# A nanobody against a RidA family protein from Actinomycetes

A lone arginine set among acidic side chains was the most distinctive feature of the site studied here, which lay on a RidA family protein from Actinomycetes. The binder was a nanobody, a single antibody domain that reaches its target mainly through three loops, CDR1 to CDR3. Whether each change helped or hurt binding was judged by computation alone, as were the structures, and no measurement has confirmed either. Both chains are numbered sequentially from their first residue.

Target sequence: MPEYIISEDLPEPAGPYSHVVRAGSMVWTAGFGPADPATGEIPDGIEAQTEATIDNVERALRAVSLGLGDVVKVTAHLQHLHEHFAPFNEVYARRFTGSRPVRTTVGSDLMNILVELDVVAAAPK

Starting nanobody sequence: QVQLQESGGGLVQAGGSLRLSCAASGRTDSIGSMGWFRQAPGKEREFVAAIGWRKGRTYDADSVKGRFAISRDNAKNTVYLQMNSLKPEDTAVYYCAAHVESGIYLNPGGYDYWGQGTQVTVSS

Here is the predicted structure of the unmutated complex.
Amino acid sequence: MPEYIISEDLPEPAGPYSHVVRAGSMVWTAGFGPADPATGEIPDGIEAQTEATIDNVERALRAVSLGLGDVVKVTAHLQHLHEHFAPFNEVYARRFTGSRPVRTTVGSDLMNILVELDVVAAAPK
Amino acid sequence: QVQLQESGGGLVQAGGSLRLSCAASGRTDSIGSMGWFRQAPGKEREFVAAIGWRKGRTYDADSVKGRFAISRDNAKNTVYLQMNSLKPEDTAVYYCAAHVESGIYLNPGGYDYWGQGTQVTVSS
């Protein structure tokens, strides 16, 4: 039976959704942007926002005792796909090391942020 | 093992208030979050409110937001549910629950330990 989970390290969801859902060994996260969970501040520029966004994904995964190494799929949304793909990808490569999850990267209209990610993870054996 | 015991239920008129208590005993150092659920006759057990143990963050169901408040007293290993502006729709058995991992779980299946329940009846 699925578990619907809110992380203490992230702000209350802005709508009717959970931060994390676990079903068996599989885990899905909500979409996270770059806002600081304590202050709400959004850093300047795609590199800093990508770092902050990945930090928030990591915070969500900690609620189920997982980390970035457990991620099997990433969905990435970029406000300015063509301009920001390369610098986004550079930060991403530094953070997602080891096994390479499958990834979709698309342009999207985002609410005052440059990047948003959601992930699927699998608990190790 | 964690044991949970609820108290504070009873009969109250609409618009009134009650305070539920849930005392935890046993291996309480393992608790990651505690919460309240309720079950009305013929309905499934539903989430009311929860509090995380690490940072004290709270989460309330939309149906009780602004009216109910969960809190805790770490010295006594006790959580409370302050219920204000009670409505007949709040009539249910209220259950305390505890989970031993971090995170606040919004569904009953995430909780490892349960109390016996305390009846709250709100008359019109």
């Amino acid at each position: 039976m699925p578990e619907y989970i809110i992380s203490e390290d992230l702000p209350e969801p802005a709508g009717p959704y959970s931060h994390v859902v676990r079903a068996g060994s599989m885990v899905w996260t909500a979409g996270f942007g770059p806002a600081d969970p304590a202050t709400g501040e959004i850093p300047d520029g795609i590199e800093a926002q990508t770092e902050a966004t990945i930090d928030n994904v990591e915070r969500a995964l900690r609620a189920v005792s997982l980390g970035l190494g457990d991620v099997v799929k990433v969905t990435a949304h970029l406000q300015h796909l063509h301009e920001h793909f390369a610098p986004f990808n550079e930060v991403y490569a530094r953070r997602f090391t080891g096994s390479r999850p499958v990834r979709t990267t698309v342009g999207s209209d985002l609410m005052n942020i440059l990047v948003e990610l959601d992930v699927v993870a699998a608990a190790p054996k | 093992q964690v044991q949970l015991q609820e108290s504070g239920g009873g009969l109250v008129q609409a618009g009134g208030s009650l305070r539920l208590s849930c005392a935890a005993s046993g291996r309480t150092d393992s608790i990651g979050s505690m919460g309240w659920f309720r079950q009305a006759p013929g309905k499934e057990r539903e989430f009311v409110a929860a509090i995380g143990w690490r940072k004290g963050r709270t989460y309330d169901a939309d149906s009780v937001k602004g009216r109910f408040a969960i809190s805790r007293d770490n010295a006594k290993n006790t959580v409370y549910l302050q219920m204000n502006s009670l409505k007949p729709e709040d009539t249910a058995v209220y259950y305390c629950a505890a989970h031993v991992e971090s995170g606040i779980y919004l569904n009953p299946g995430g909780y490892d330990y349960w109390g016996q329940g305390t009846q709250v009846t709100v008359s019109s």

The arginine was the target's Arg22. Around it, the target's N-terminal stretch supplied Glu3, Glu8, Asp9 and Glu12, along with the less polar Tyr4, Ile5 and Ile6. In the starting model, the binder's CDR2 faced the acidic part: Arg54 and Lys55 formed salt bridges with Asp9, and the backbones of residues 54 to 57 hydrogen-bonded to Glu8. Tyr59 packed against Glu12, and Lys65, in the framework, formed a salt bridge with it. CDR3 ran along the strand, where Ile104 and Leu106 made backbone-to-backbone hydrogen bonds with Ile6 and Tyr4. Between and beside them, Tyr105 lay against Glu3 and Ile5, and the Asn107 side chain hydrogen-bonded to the backbone of Pro2 and Tyr4.

## 1. Tyr105 to Lys and Leu106 to Thr

The first mutant carried two neighbouring changes in CDR3, Tyr105 to Lys and Leu106 to Thr. It ranked higher than the starting design, and both changes were carried forward. Tyr105 had only packed on the target's Glu3 and Ile5; Lys105 kept that packing and added a salt bridge with Glu3, although it also sat near Arg22, which has the same charge. Thr106 kept the backbone hydrogen bond with Tyr4 and added one from its side chain, while losing Leu106's packing on Tyr4 and Ile6. A basic residue beside Glu3 probably helped, but the two changes were not separated.

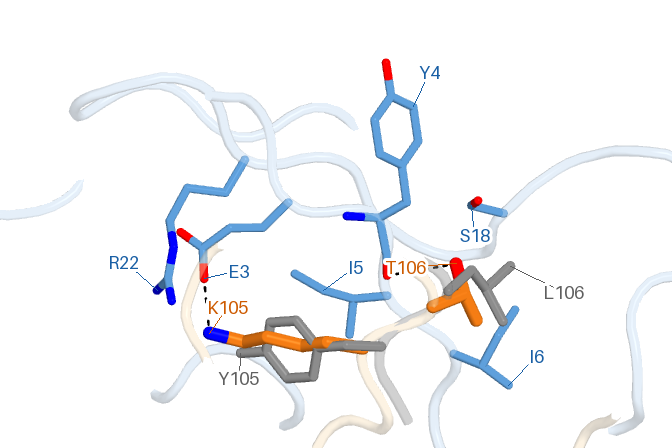
Close-up of the changes Tyr105 to Lys and Leu106 to Thr, with the old side chains in gray, the new ones in orange, and target residues including Glu3, Tyr4, Ile5 and Arg22 in blue. Here and below, any dashes link polar atoms that lie close in one sampled model; the description keeps to bonds found in a majority of the models.

## 2. Gly56 to Asp, Tyr59 to Trp and Lys105 to Glu

Three changes were made to the best design so far: Gly56 to Asp and Tyr59 to Trp in CDR2, and Lys105 to Glu in CDR3. Predicted affinity fell sharply, and none was kept. Asp56 retained the backbone hydrogen bond to the target's Glu8, and Trp59 packed on Ile6 and Pro13 as well as Glu12. At position 105, however, the salt bridge with Glu3 gave way to two acids side by side, and Asn107 lost its side-chain bond to the backbone of Tyr4. The likeliest reason is the negative charge added to an already acidic site, though the mutant cannot say which change cost most.

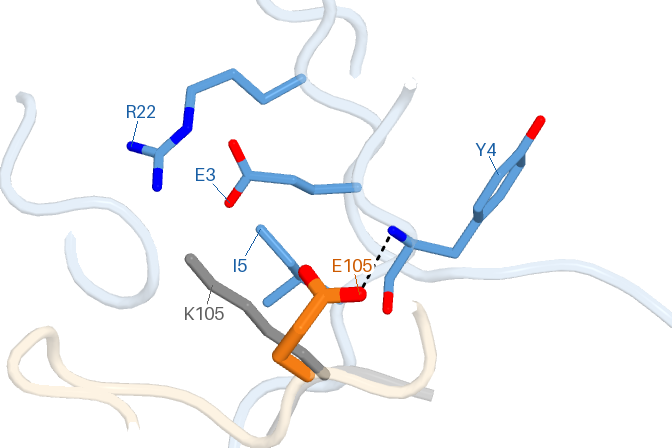
Close-up of the change Lys105 to Glu, with target residues Glu3, Tyr4, Ile5 and Arg22.

## 3. Gly110 to Asp

This mutant had one change, Gly110 to Asp, late in CDR3. It was computed to be strongly unfavorable, and Gly110 was retained. The glycine had only grazed the target's Glu3, whereas Asp110 packed on that residue and brought a second negative charge up to it. Farther away, Ser102 lost its side-chain hydrogen bond to the backbone of Arg62, and Glu101 no longer packed on Val64. Repulsion between the two acids is a plausible cause.

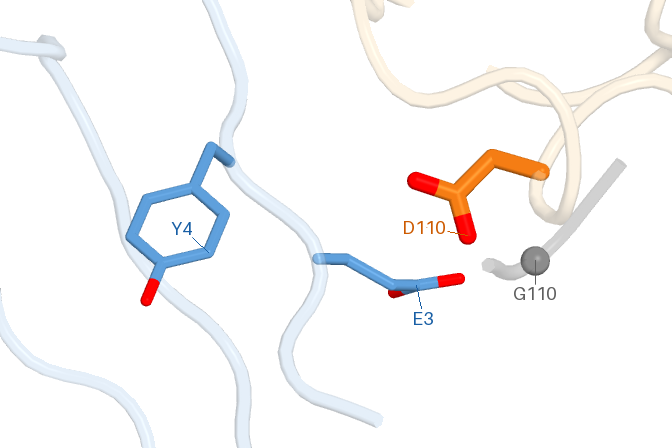
Close-up of the change Gly110 to Asp, with target residues Glu3 and Tyr4.

## 4. Gly103 to Glu

Gly103 to Glu was again a single CDR3 change. By the model, the mutant was far less likely to bind than the best design so far, so the glycine stayed. Gly103 had paired with the target's Ala63, backbone to backbone. Glu103 gave up that bond, and although it packed on Ile5, Ser7 and Ala63, it also came close to the acidic Asp9. Nearby, the binder's Glu101 lost its salt bridge with Arg22. Another acid near Asp9 probably counted against the mutant, as did the lost pairings.

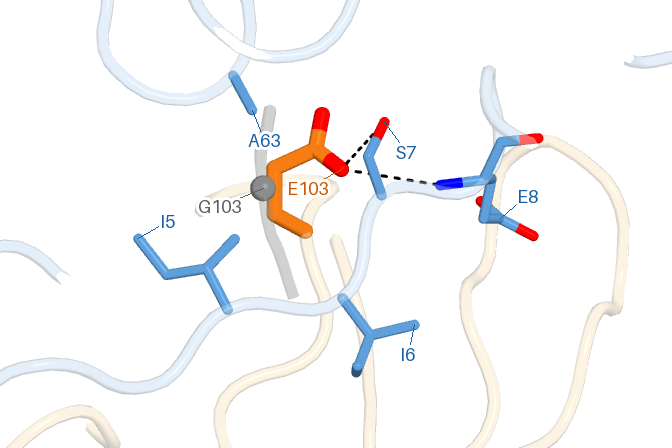
Close-up of the change Gly103 to Glu, with target residues Ile5, Ile6, Ser7, Glu8 and Ala63.

## 5. Arg54 to Ile, Lys55 to Gly and Gly103 to Gln

Here two CDR2 changes, Arg54 to Ile and Lys55 to Gly, were joined by Gly103 to Gln in CDR3. The mutant ranked far lower than the best design so far and was set aside. The model could not place this binder reliably on the target, so no new contacts can be described. In the parent, Arg54 and Lys55 had both formed salt bridges with Asp9, and neither replacement carries a charge. That loss may explain much of the result, but the change at Gly103 cannot be excluded.

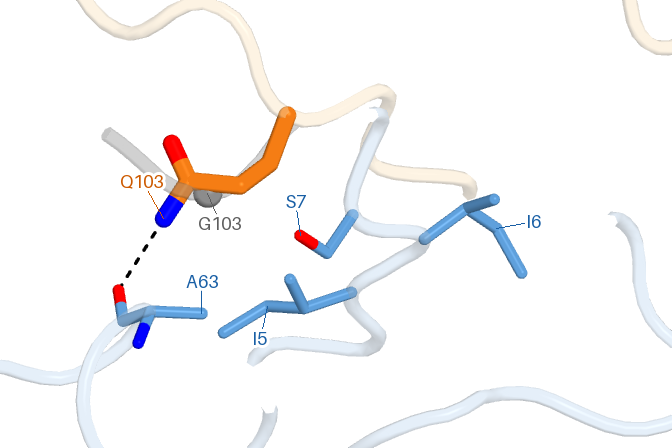
Close-up of the change Gly103 to Gln, with target residues Ile5, Ile6, Ser7 and Ala63.

## 6. Lys55 to Arg and Glu101 to Arg

Two changes to arginine came next, Lys55 to Arg in CDR2 and Glu101 to Arg in CDR3. The mutant was predicted to bind more weakly, and neither change was kept. Arg55 reproduced every contact of Lys55: the backbone bond to Glu8, the packing on it and the salt bridge with Asp9. Glu101, by contrast, had formed a salt bridge with the target's Arg22, and Arg101 set two positive charges near each other instead. The backbone bond between Gly103 and Ala63 also disappeared. The reversed charge at 101 is the likelier culprit, though the pair was tested only together.

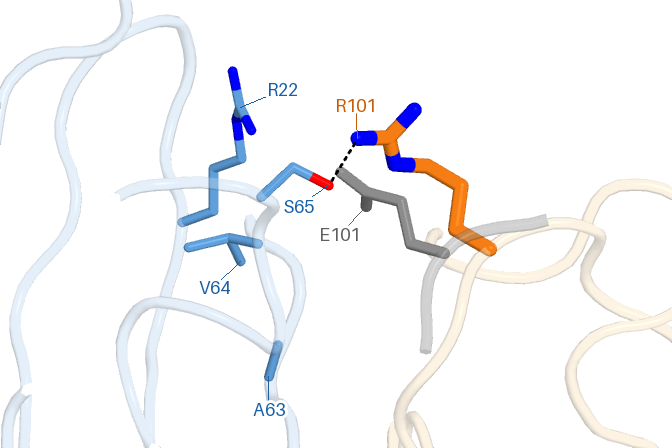
Close-up of the change Glu101 to Arg, with target residues Arg22, Ala63, Val64 and Ser65.

## 7. Gly52 to Thr, Ser102 to Asp and Gly103 to Ser

This mutant combined Gly52 to Thr in CDR2 with Ser102 to Asp and Gly103 to Ser in CDR3. Its rank was essentially level with that of the best design so far, which was left unchanged. Thr52 gained a hydrogen bond to the target's Glu8 and packed on it. Asp102 lost the bond to the backbone of Arg62 and approached Glu8, an acid like itself, while Ser103 lost the pairing with Ala63. Arg54 also gave up its salt bridge with Asp9. Gains and losses may have cancelled, but the contacts do not prove it.

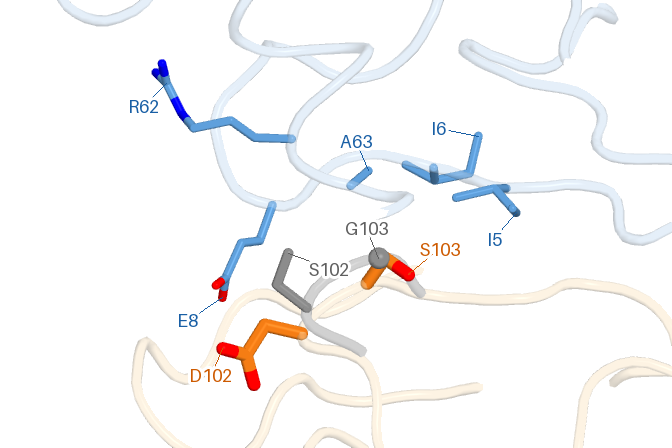
Close-up of the changes Gly103 to Ser and Ser102 to Asp, with target residues Ile5, Ile6, Glu8, Arg62 and Ala63.

## 8. Gly52 to Leu

Gly52 to Leu was tested alone in CDR2. Predicted affinity dropped by a wide margin, and Gly52 was kept. The glycine had lain at the edge of the contact with the target's Glu8. With leucine there, the model gave no dependable placement, so the new surroundings are unknown. A bulky, nonpolar side chain is a poor match for a charged glutamate, which may be the reason.

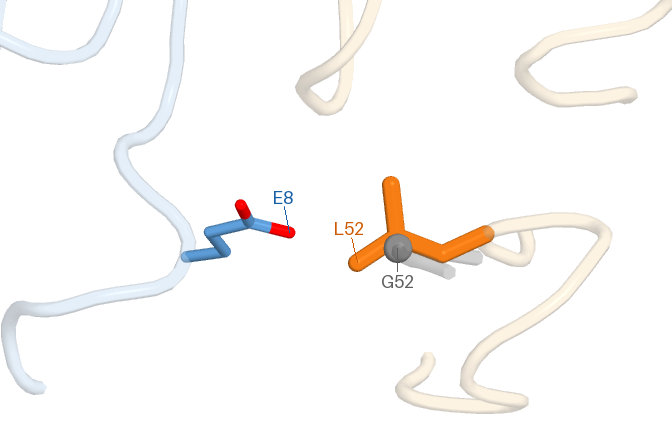
Close-up of the change Gly52 to Leu, with target residue Glu8.

## 9. Arg54 to Glu, Gly103 to Asp and Ile104 to Leu

The changes were Arg54 to Glu in CDR2, and Gly103 to Asp and Ile104 to Leu in CDR3. Together they were computed to be highly unfavorable, and all three were dropped. Arg54 had bridged to the target's Asp9, Gly103 had paired with Ala63, and Ile104 had bonded to the backbone of Ile6 while packing on Ile6 and Glu8. The new complex was too uncertain to show what replaced these contacts. Two added acids and a lost arginine suit an acidic site badly, which probably outweighed the mild swap of isoleucine for leucine.

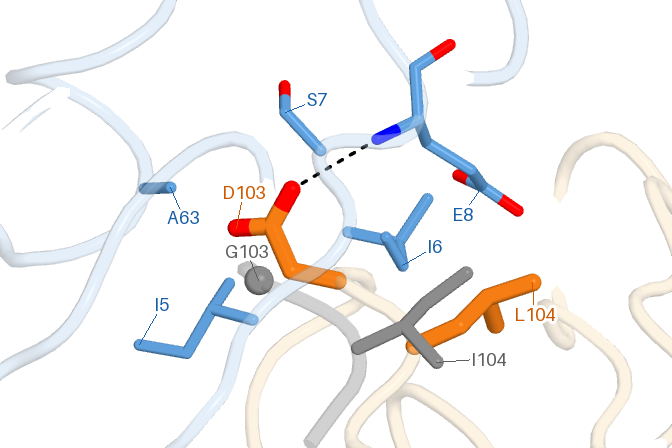
Close-up of the changes Ile104 to Leu and Gly103 to Asp, with target residues Ile5, Ile6, Ser7, Glu8 and Ala63.

## 10. Lys105 to Arg

A single change, Lys105 to Arg, exchanged one basic side chain for another in CDR3. The mutant ranked higher, and Arg105 was carried forward. It kept the salt bridge with the target's Glu3, the packing on Ile5 and the nearness to Arg22. The Arg57 side chain now bonded to the backbone of Ser7 instead of Glu8, and Ser102 lost its bond to Arg62. The same shifts had accompanied Asp110, so they do not account for the gain. The contacts show why arginine was tolerated, not why it was preferred.

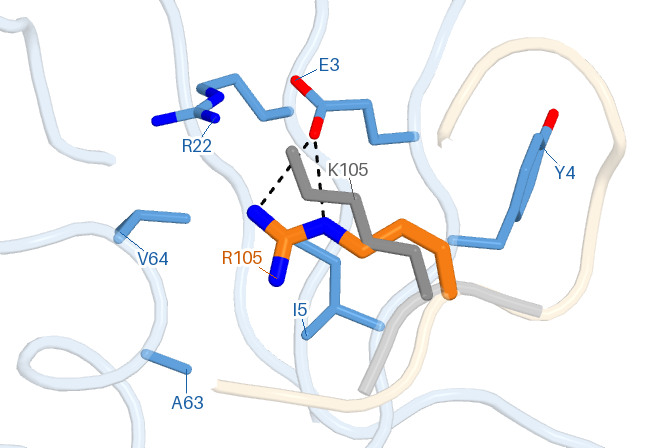
Close-up of the change Lys105 to Arg, with target residues including Glu3, Tyr4, Ile5 and Arg22.

## 11. Ser33 to Ala, Arg57 to Val and Val100 to Gly

One change fell in each loop: Ser33 to Ala in CDR1, Arg57 to Val in CDR2 and Val100 to Gly in CDR3. The model rated this mutant more likely to bind than the best design so far, and all three were carried forward. Positions 33 and 100 had no steady contact with the target before or after. Val57 kept the backbone bond to Glu8 and the packing on it, but lost the arginine side chain's bonds to the backbone of Ser7 and Leu10. Contacts alone do not explain the improvement, and no single change can claim it.

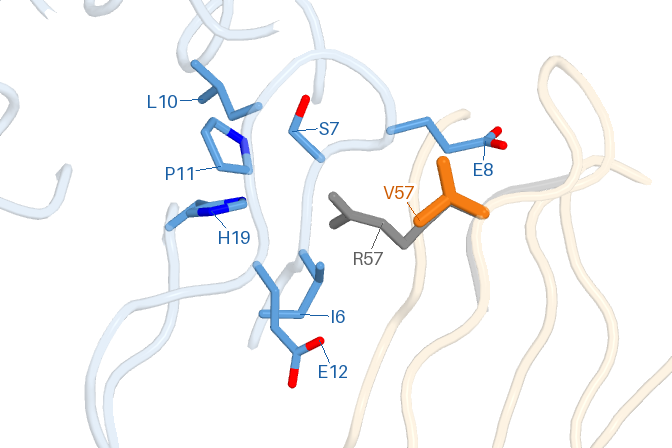
Close-up of the change Arg57 to Val, with target residues including Ser7, Glu8, Leu10 and Glu12.

## 12. Val57 to Arg and Thr106 to Leu

Both changes here restored residues of the starting design: Val57 to Arg in CDR2 and Thr106 to Leu in CDR3. The mutant ranked lower, so Val57 and Thr106 remained. Arg57 recovered its side-chain bonds to the backbone of the target's Ser7 and Leu10. Leu106 held the backbone bond with Tyr4 and again packed on Tyr4 and Ile6. The interface therefore gained contacts while its predicted strength fell, a result the contacts leave unexplained.

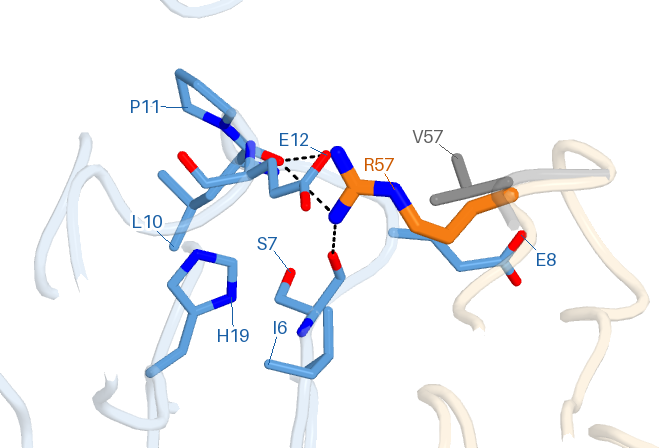
Close-up of the change Val57 to Arg, with target residues including Ser7, Glu8, Leu10 and Glu12.

## 13. Asn107 to Ile

Asn107 to Ile was a single change near the N-terminal end of the target. It was predicted to weaken binding, and the asparagine stayed. Asn107 had used its side chain to hydrogen-bond to the backbone of Pro2 and Tyr4, besides packing on Tyr4. Ile107 retained only the packing. An isoleucine side chain cannot form hydrogen bonds, which offers a simple explanation.

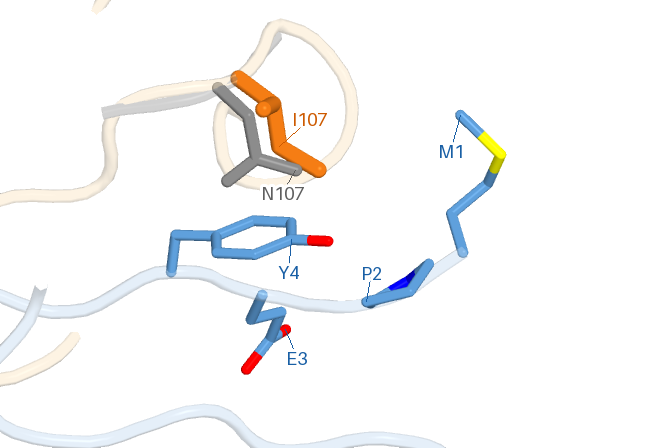
Close-up of the change Asn107 to Ile, with target residues Met1, Pro2, Glu3 and Tyr4.

## 14. Gly32 to Leu and Gly52 to Asn

Two glycines near the target's Glu8 were replaced, Gly32 to Leu in CDR1 and Gly52 to Asn in CDR2. By the model, the mutant was less likely to bind than the best design so far, and both glycines were retained. Leu32 found no steady contact. Asn52 packed on Glu8, and Arg54 gained a salt bridge with that residue, but the backbones of Arg54, Lys55 and Gly56 all lost their hydrogen bonds to it. Those losses may have outweighed the new contacts; the share of each change is unknown.

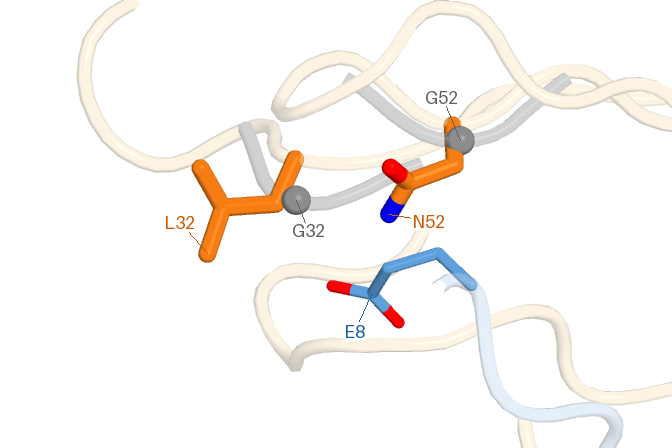
Close-up of the changes Gly52 to Asn and Gly32 to Leu, with target residue Glu8.

## 15. Tyr59 to Asn, Arg105 to Leu and Thr106 to Val

This mutant joined Tyr59 to Asn in CDR2 with Arg105 to Leu and Thr106 to Val in CDR3. It was predicted to bind much more weakly, and none of the changes was adopted. Tyr59 had packed on the target's Ile6 and Glu12, while Asn59 scarcely reached Ile6. Leu105 packed on Glu3 and Ile5 but could not replace the salt bridge with Glu3. Val106 kept the backbone bond with Tyr4. Losing the positive charge at 105 probably hurt, with the smaller side chain at 59 a possible contributor.

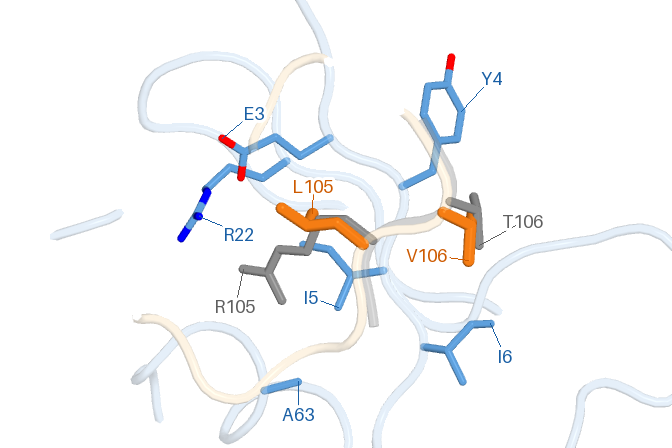
Close-up of the changes Arg105 to Leu and Thr106 to Val, with target residues including Glu3, Tyr4, Ile5 and Arg22.

## The final design

The best design overall was the mutant that introduced Ala33, Val57 and Gly100 on top of Arg105 and Thr106. It ranked far higher than the starting nanobody, and its modelled interface was confident.

Final nanobody sequence: QVQLQESGGGLVQAGGSLRLSCAASGRTDSIGAMGWFRQAPGKEREFVAAIGWRKGVTYDADSVKGRFAISRDNAKNTVYLQMNSLKPEDTAVYYCAAHGESGIRTNPGGYDYWGQGTQVTVSS

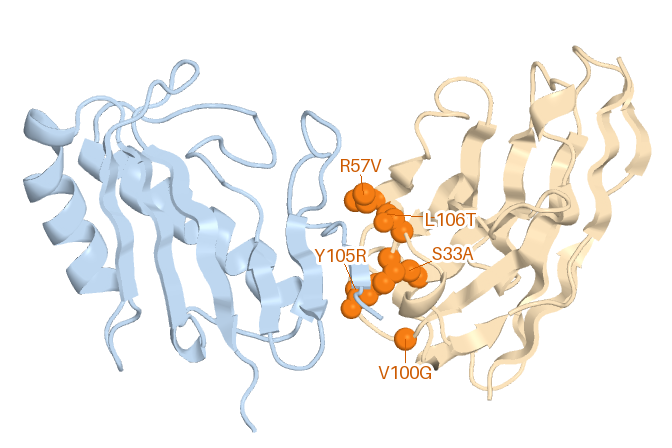
The whole final complex, with the target in pale blue, the binder in pale orange, and the side chains that differ from the start as orange spheres.

## What this target wants from a binder

The predictions favored a binder that answers the target's acids with positive charge. Position 105 called for a basic side chain beside Glu3: arginine ranked above lysine in a direct comparison, while glutamate and leucine appeared only in mutants that fell far behind. Arg54 and Lys55 suited Asp9, although their replacements were never tested alone. Arg55 preserved the contacts of Lys55, but in a mutant that ranked lower. Glu101 was the useful exception, an acid matched to Arg22.

Elsewhere, shape and polarity mattered. Asn107 was worth keeping for its side-chain hydrogen bonds. Gly103 and Gly110 were best left alone, since an acid at either was strongly disfavored; serine at 103 was tolerated in one combination. Gly52 did not accept leucine, whereas threonine there belonged to a mutant that merely held level. Tyr59 remained the safest choice, as tryptophan and asparagine both occurred in much weaker combinations. Thr106 and Val57 were favored only in company with other changes, and their contacts do not show why.

The predictions advise most clearly against new acids near Glu3, Glu8 and Asp9. They also caution against counting contacts, because some mutants gained them and still ranked lower.